Target, a YdeI/OmpD-associated family protein from Pedobacter: MPEYFLDALKQDPEAMATFQNFSVSNKKEYVFWLEEAKTEATKLKRLETSIDWLAEGKTRMWKYKK

Starting antibody Fv, numbered sequentially along each chain: VH: QVHLVQSGAEVKKPGASVKVSCKASGYTSTDLRDHWVRQAPGQRLEWMGWIRVSHRNPRYSQKFQDRVTITRDTSASTAYMELSSLRSEDTAVYYCALGRFFILSSGLGIWGQGTMVTVSS VL: DIVMTQSPDSLAVSLGERATINCKSSQNLLYKNFGKNPLAWYQQKPGQPPKLLFYWANKRASGVPDRFSGSGSGTDFTLTISSLQAEDVAVYYCHQTGIFPPTFGGGTKVEIK

Backbone model:
């Protein structure tokens, strides 16, 4: 669990609550996506997107799952 | 250039509710949040809550959680803040403001003109 | 909630002299992985909404004069006006956005001595 992700989750209690209730698999999907970013700018944008989706109760792949 | 225009001043009796509108003119990014901040006369700025421009899921300060409702009409580019069970202590200027929700937030860069709400018996 | 403590509460400074405003956070705000402090400064004149001066503690907002500077990291932050002008008479607020809920400092009133 990256420290920067935990810090961002502290900014949004709804996102934190969603993440804490996710399965290990769903949590890993977010962490892997964030960690694979090659630039700081990409990581920050993905982090912002992650918090927005989590605050809405969405998995990392919510748009792409059937 | 985005501008925020708020509804006019209100005078209310204790126990009533007030609903303040905040209309965005110009382009509004979906990555923004509508924030509501109030300021009682001579007092500090006090954050009340936010709602995402693109979504309908508001978040509130614990202090106001039981009395505040923030909503948005996306088709009208307008956010609303309703405060119920008004008390004299709720006399304040109420601001809307736009800012990104993000650890790299640029702060609240765009503010409405403020709406004076006076609660008196 | 994160308490933001500003000092002094009020400050009287002669025209052309340095004004220094301090803001202390009850918790460390530094996001170490990004080197960013989610702290903003605002100027508010009577009858007006706040105006953003700085974000990330030290990043100048558009249109803010060079005589203003923001500095600090972690728990201690400073807004400095290097040469006070008449139009700088205002109340200044710090604002943290790193830990929910966002919280403001109590303000520092700057006046001409």
């Amino acid at each position: 669990m990256p420290e920067y992700f935990l810090d961002a989750l502290k900014q949004d209690p709804e996102a934190m609550a969603t993440f804490q209730n996710f399965s290990v698999s769903n949590k890993k999907e977010y962490v892997f996506w964030l960690e694979e970013a090659k630039t700081e700018a990409t990581k920050l944008k993905r982090l912002e997107t992650s918090i927005d989706w989590l605050a809405e109760g969405k998995t990392r792949m919510w748009k792409y799952k059937k | 250039q985005v501008h925020l225009v708020q509804s006019g001043a209100e005078v209310k009796k204790p126990g009533a509710s007030v609903k303040v509108s905040c209309k965005a003119s110009g382009y509004t990014s979906t990555d923004l949040r509508d924030h509501w901040v109030r300021q009682a006369p001579g007092q500090r700025l006090e954050w009340m809550g936010w709602i995402r421009v693109s979504h309908r899921n508001p978040r509130y300060s614990q202090k106001f959680q039981d009395r505040v409702t923030i909503t948005r009409d996306t088709s009208a580019s307008t956010a609303y803040m309703e405060l119920s069970s008004l008390r004299s202590e709720d006399t304040a200027v109420y601001y809307c403001a736009l800012g990104r929700f993000f650890i790299l937030s640029s702060g609240l860069g765009i503010w409405g003109q403020g709406t004076m709400v006076t609660v008196s018996s | 909630d994160i308490v933001m403590t500003q000092s002094p509460d009020s400050l009287a400074v002669s025209l052309g002299e340095r004004a220094t405003i301090n803001c202390k956070s009850s918790q460390n705000l530094l996001y170490k992985n990004f080197g960013k402090n989610p702290l903003a400064w605002y100027q508010q004149k009577p009858g007006q909404p706040p105006k953003l001066l700085f974000y990330w503690a030290n990043k100048r907002a558009s249109g803010v004069p060079d005589r203003f500077s923001g500095s600090g990291s972690g728990t201690d932050f400073t807004l400095t006006i290097s040469s006070l002008q008449a139009e700088d008479v205002a109340v200044y607020y710090c604002h943290q956005t790193g830990i929910f809920p966002p919280t403001f400092g109590g303000g520092t009133k700057v006046e001409i001595k």

All structures and outcomes below were computed, and none was tested experimentally.

## Mutant 1

Light-chain N33S, T97L and G98R were predicted to stabilize the complex. In CDR-L3, R98 formed a salt bridge with target D7, which glycine had only grazed, plausibly explaining the gain. S33 still rested against target Y4, and L97 made no lasting contact. This mutant became the current lead.

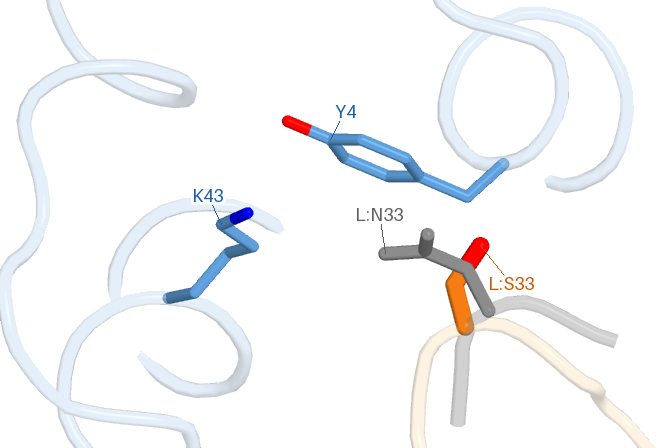
Light-chain N33S near target Y4 and K43, with the old side chain gray, the new one orange and target residues blue. Dashes in these pictures mark polar contacts in a single prediction; some don't hold up in repeat predictions, and the text doesn't count them.

## Mutant 2

Light-chain S33I, F34I and I99R ranked worse than the current lead. In CDR-L1, F34 had covered target Y4, E40, K43, L44 and L47, whereas the smaller isoleucine reached only E40 and L44. That loss may have outweighed a new salt bridge from R99 to target D7.

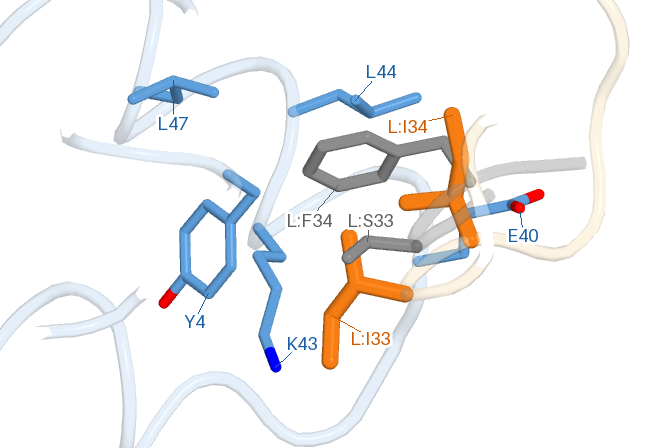
Light-chain F34I and S33I near target Y4, E40, K43, L44 and L47.

## Mutant 3

Heavy-chain S54G, N57G and F101N gave a predicted loss. G57 lacked the asparagine's hydrogen bond to target E14. In CDR-H3, N101 traded hydrophobic contact with target I51 for a hydrogen bond to D52, and the pose shifted. The glycines may also have loosened CDR-H2.

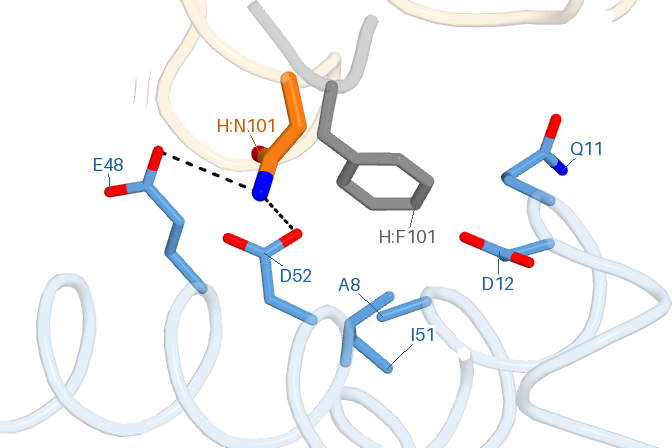
Heavy-chain F101N near target Q11, D12, I51 and D52.

## Mutant 4

Heavy-chain F101L and G107R with light-chain S33T and I99Y outperformed the current lead in silico. L101 lay against target Q11 and D12 instead of I51, and heavy-chain R59 gained a hydrogen bond to the target K10 backbone. Contacts at the other mutated positions hardly changed, so the source of the gain was unclear. All four mutations were carried forward.

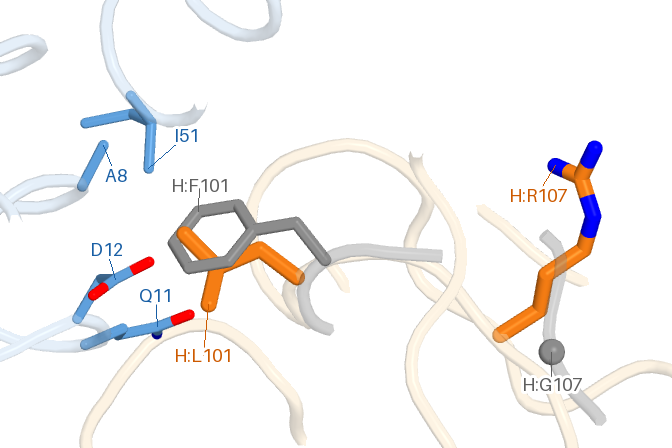
Heavy-chain F101L and G107R with target A8, Q11, D12 and I51.

## Mutant 5

The predicted effect of heavy-chain L101N, I103E and L104F was negative. E103 lost the isoleucine's contacts with target A8 and Q11, F104 left target L47 and E48, and N101 again turned to target D52. Polar replacements at this hydrophobic loop tip probably fitted poorly.

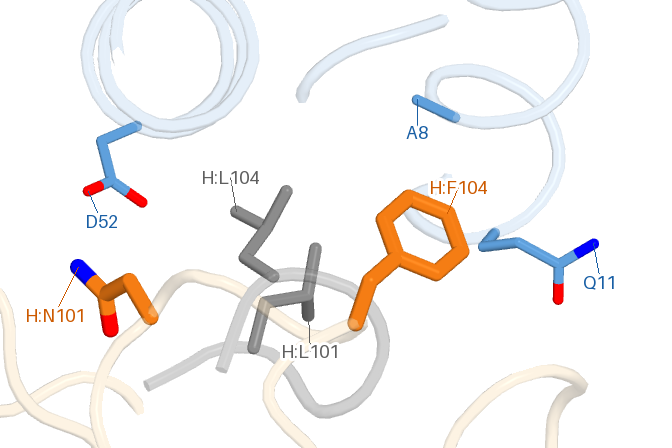
Heavy-chain L101N and L104F near target A8, Q11 and D52, with the old binder overlaid on the new pose.

## Mutant 6

Heavy-chain D31S, H55T and I103A with light-chain L97T left the ranking essentially unchanged. A103 gave up contact with target A8 and Q11. Possibly in compensation, S31 removed a negative charge near target E48, and T55 settled against target E56. The current lead was retained.

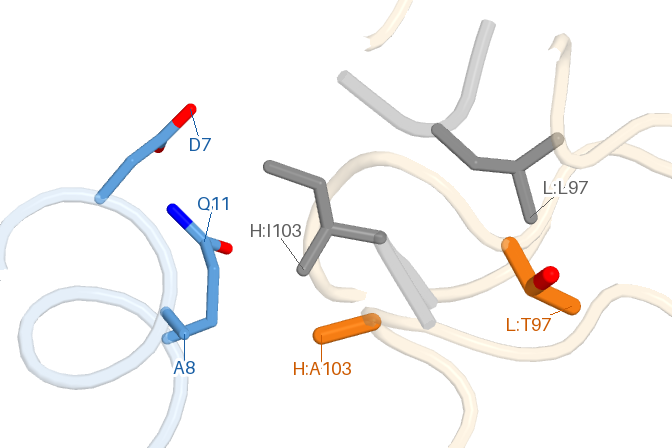
Heavy-chain I103A and light-chain L97T near target D7, A8 and Q11.

## Mutant 7

Heavy-chain D31S and R33Y, both in CDR-H1, produced a predicted gain and became part of the current lead. Serine presumably relieved repulsion from target E48. Y33 replaced salt bridges to target D12 and D52 with a hydrogen bond to D12, while heavy-chain W50 gained contact with target Q11, and heavy-chain R52 and H55 with target A55. Neither mutation was tested alone.

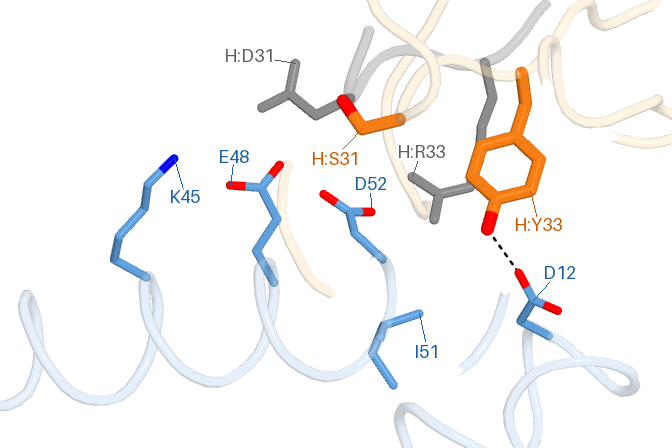
Heavy-chain R33Y and D31S near target D12, E48 and D52.

## Mutant 8

Heavy-chain Y33H, R52H and I103L with light-chain W56Y ranked far worse. H33 no longer bonded to target D12, and the shorter, largely neutral H52 reduced a salt bridge with target D52 to a hydrogen bond. L103 only brushed target Q11, so several anchors appeared to weaken together.

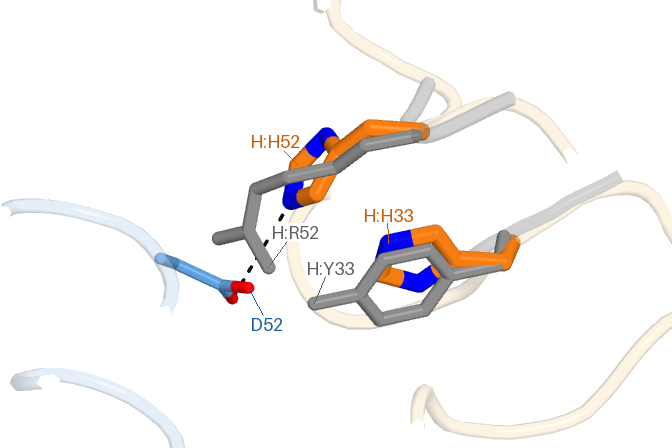
Heavy-chain R52H and Y33H near target D52, with the old binder overlaid on the new pose.

## Mutant 9

Heavy-chain S54E, R100F and L104V with light-chain Y31G were predicted to destabilize the complex severely. No reliable pose emerged, so new contacts could not be read. In the current lead, S54 had bonded to target E56, R100 had paired with target E48, L104 had covered target L47, E48 and I51, and Y31 had held target Y4.

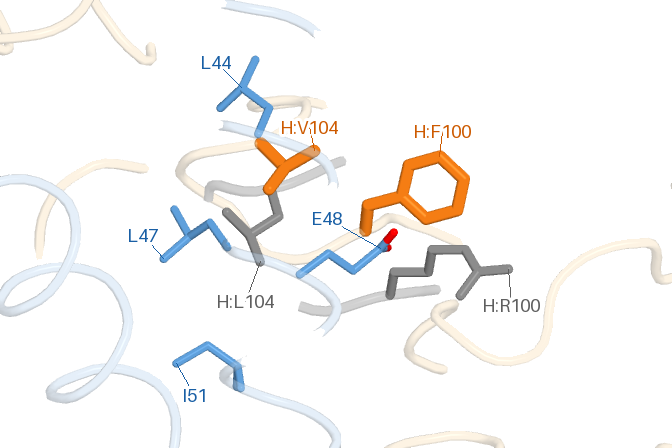
Heavy-chain L104V and R100F with target L44, L47, E48 and I51.

## Mutant 10

Heavy-chain H55T and F102G with light-chain L97T underperformed in silico. T55 kept the histidine's hydrogen bond to target E14 but lost A55 and E56. Although F102 had scarcely met the target, heavy-chain L101 now lost target A8 and Q11, suggesting that the neighboring glycine unsettled CDR-H3.

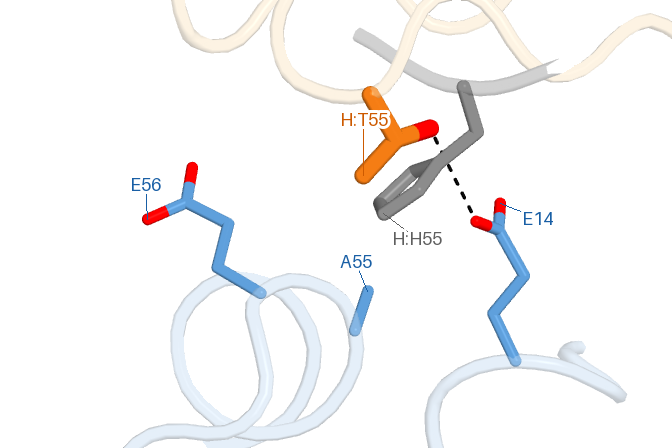
Heavy-chain H55T near target E14, A55 and E56.

## Mutant 11

A large predicted loss followed heavy-chain H55R with light-chain Y31R and W56F. R55 formed a salt bridge with target E56, and R31 paired with target E3 and D7. However, R31 abandoned the tyrosine's packing and hydrogen bond at target Y4, and heavy-chain I103 lost its hold on target A8. Complementary charge apparently could not replace a close fit.

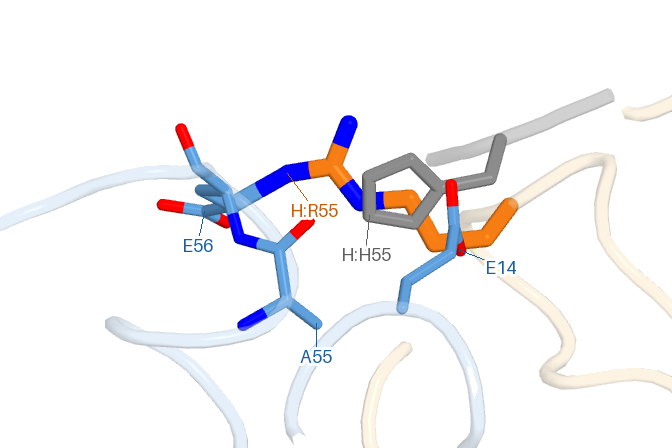
Heavy-chain H55R near target E14, A55 and E56.

## Mutant 12

Heavy-chain R59S and L104R with light-chain Y99H underperformed by a wide margin in silico. R104 left the hydrophobic target residues L47 and I51 and paired with E48, while heavy-chain R100 lost its own salt bridge there. Packing thus seemed to be sacrificed for no net charge pairing. S59 still contacted target P13.

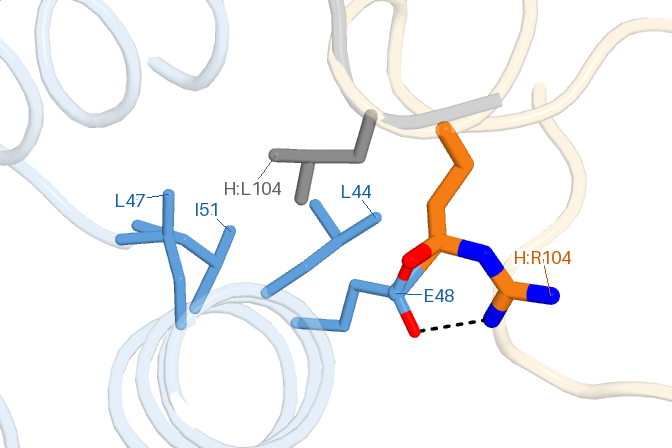
Heavy-chain L104R near target L44, L47, E48 and I51.

## Mutant 13

Heavy-chain F102H with light-chain W56F and R98H had a strongly negative predicted effect. H98 kept a backbone hydrogen bond to target Q11 but lost the salt bridge to D7, a likely contributor. H102 gained contact with target I51, and F56 lost the tryptophan's marginal contact with target L44.

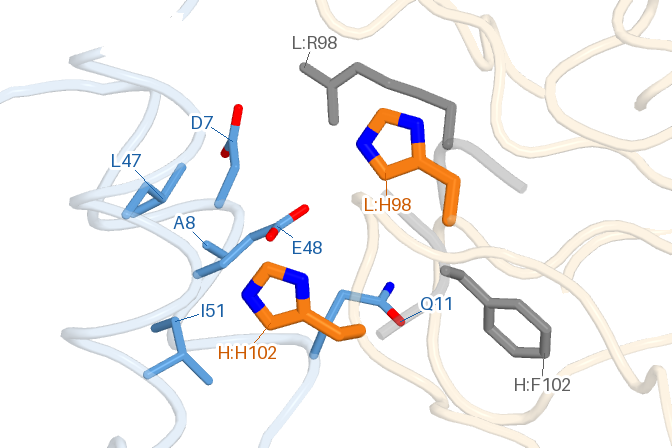
Light-chain R98H and heavy-chain F102H near target D7, Q11 and I51.

## Mutant 14

Heavy-chain S31D and F102K with light-chain K36R and Y99K ranked much worse. K102 moved against target E48, heavy-chain L101 lost target A8 and Q11, and R36 drew back from target L44. D31 made no lasting contact but restored a negative charge facing an acidic surface, which may have added to the loss.

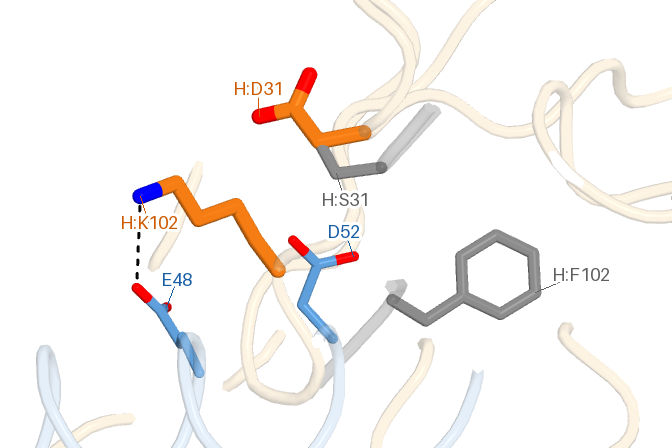
Heavy-chain F102K and S31D near target E48 and D52, with the old binder overlaid on the new pose.

## Mutant 15

Heavy-chain Y33E, F102Y and I103Y were predicted to destabilize the complex greatly. E33 lost the hydrogen bond to target D12, an aspartate that would be expected to repel it. Y103 kept target A8 but gave up Q11, which Y102 now contacted, and CDR-H2 lost its contacts with target A55.

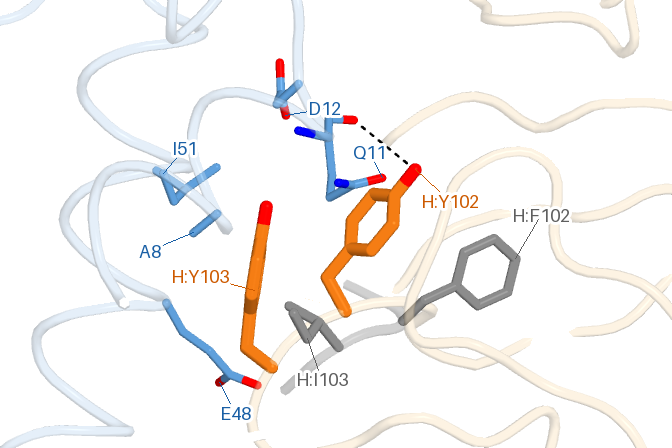
Heavy-chain I103Y and F102Y near target A8, Q11 and I51, with the old binder overlaid on the new pose.

## Mutant 16

Heavy-chain R59V with light-chain Y31G, Y99L and F100G gave a large predicted loss. V59 still rested on target P13, but G31 lost target Y4 and the pose shifted. Removing aromatic rings from both CDR-L1 and CDR-L3 probably left the light chain poorly seated.

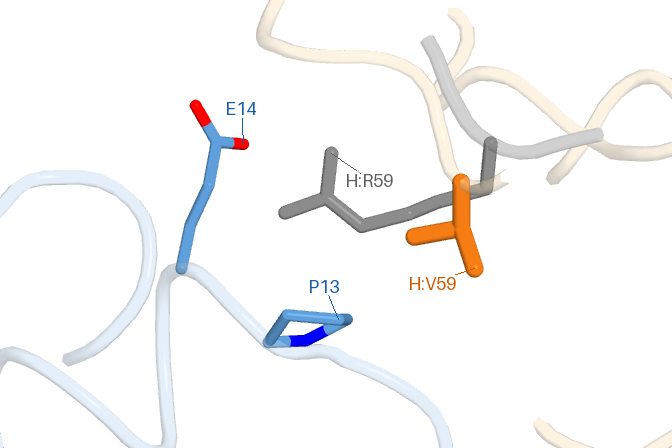
Heavy-chain R59V near target P13 and E14.

## Mutant 17

Heavy-chain H55T and F102L with light-chain L97T ranked better and were carried forward. T55 contacted target E14 and E56, heavy-chain L104 gained target L44, and heavy-chain R100 now packed against target E48. This mutant differed from mutant 10 only in having leucine rather than glycine at heavy-chain 102. Because L102 made no lasting target contact, its advantage over glycine probably lay in supporting the loop.

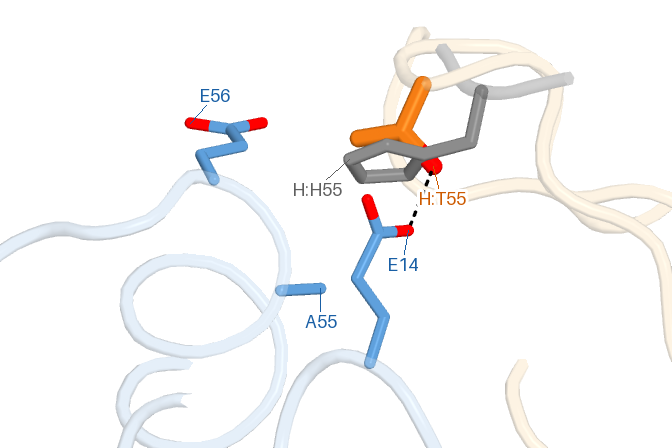
Heavy-chain H55T beside target E14, A55 and E56.

## Mutant 18

Heavy-chain Y33D and I103Y with light-chain Y31P and Y99D fell far below the current lead in silico. D33 lost the hydrogen bond to target D12, P31 lost target Y4, and Y103 exchanged target Q11 for A8. The new aspartates also brought negative charge toward an acidic face, which was probably unfavorable.

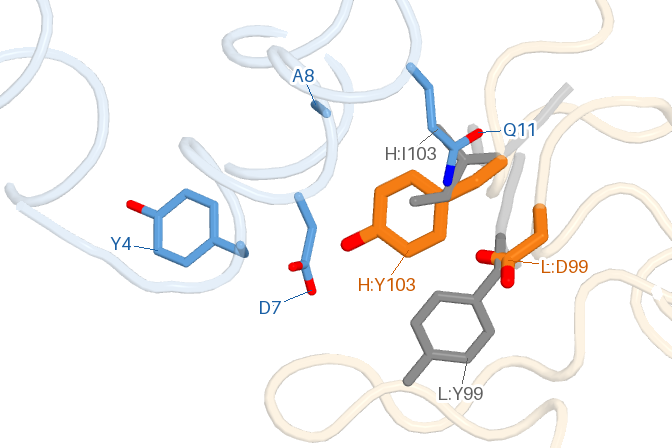
Heavy-chain I103Y and light-chain Y99D near target Y4, D7, A8 and Q11.

## Final design

Mutant 17 was the best design overall, ranking far better than the start with a confidently predicted interface. It carried heavy-chain D31S, R33Y, H55T, F101L, F102L and G107R, and light-chain N33T, G98R and I99Y.

Its sequence was: VH: QVHLVQSGAEVKKPGASVKVSCKASGYTSTSLYDHWVRQAPGQRLEWMGWIRVSTRNPRYSQKFQDRVTITRDTSASTAYMELSSLRSEDTAVYYCALGRLLILSSRLGIWGQGTMVTVSS VL: DIVMTQSPDSLAVSLGERATINCKSSQNLLYKTFGKNPLAWYQQKPGQPPKLLFYWANKRASGVPDRFSGSGSGTDFTLTISSLQAEDVAVYYCHQTRYFPPTFGGGTKVEIK

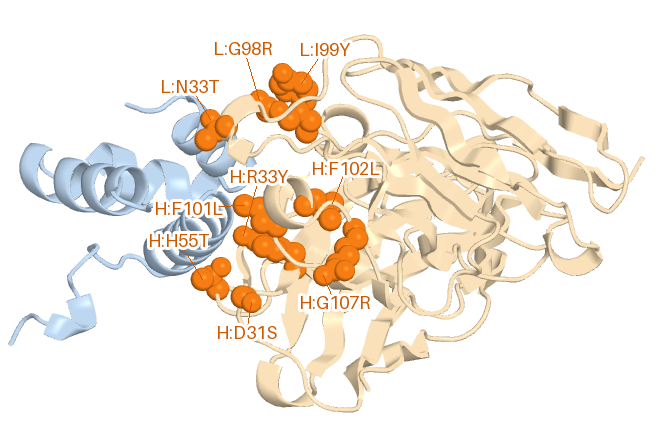
The final complex, with the target pale blue, the binder pale orange and side chains that differ from the start as orange spheres.

## What the predictions favored

The predictions favored hydrophobic packing on the target's helices, bordered by arginines and hydrogen-bonding residues, although mutations were always tested in groups. Aliphatic heavy-chain L101, I103 and L104 covered target Q11, L44, L47 and I51. Aromatic light-chain Y31 and F34 held target Y4 and, through F34, the stretch from E40 to L47.

Light-chain R98 paired with target D7, heavy-chain R100 with target E48, and heavy-chain R52 with target D52 and E56. Neutral hydrogen-bonding side chains suited target D12 (heavy-chain Y33) and E14 (heavy-chain T55 and N57), while heavy-chain R59 bonded to the target backbone at K10 and Q11.

The predictions argued against acidic residues at heavy-chain 31, 33 and 103, polar residues at heavy-chain 101, glycine at heavy-chain 102, and removal of the CDR-L1 aromatics. Added positive charge was also disfavored where it displaced packing, as at heavy-chain 104 and light-chain 31.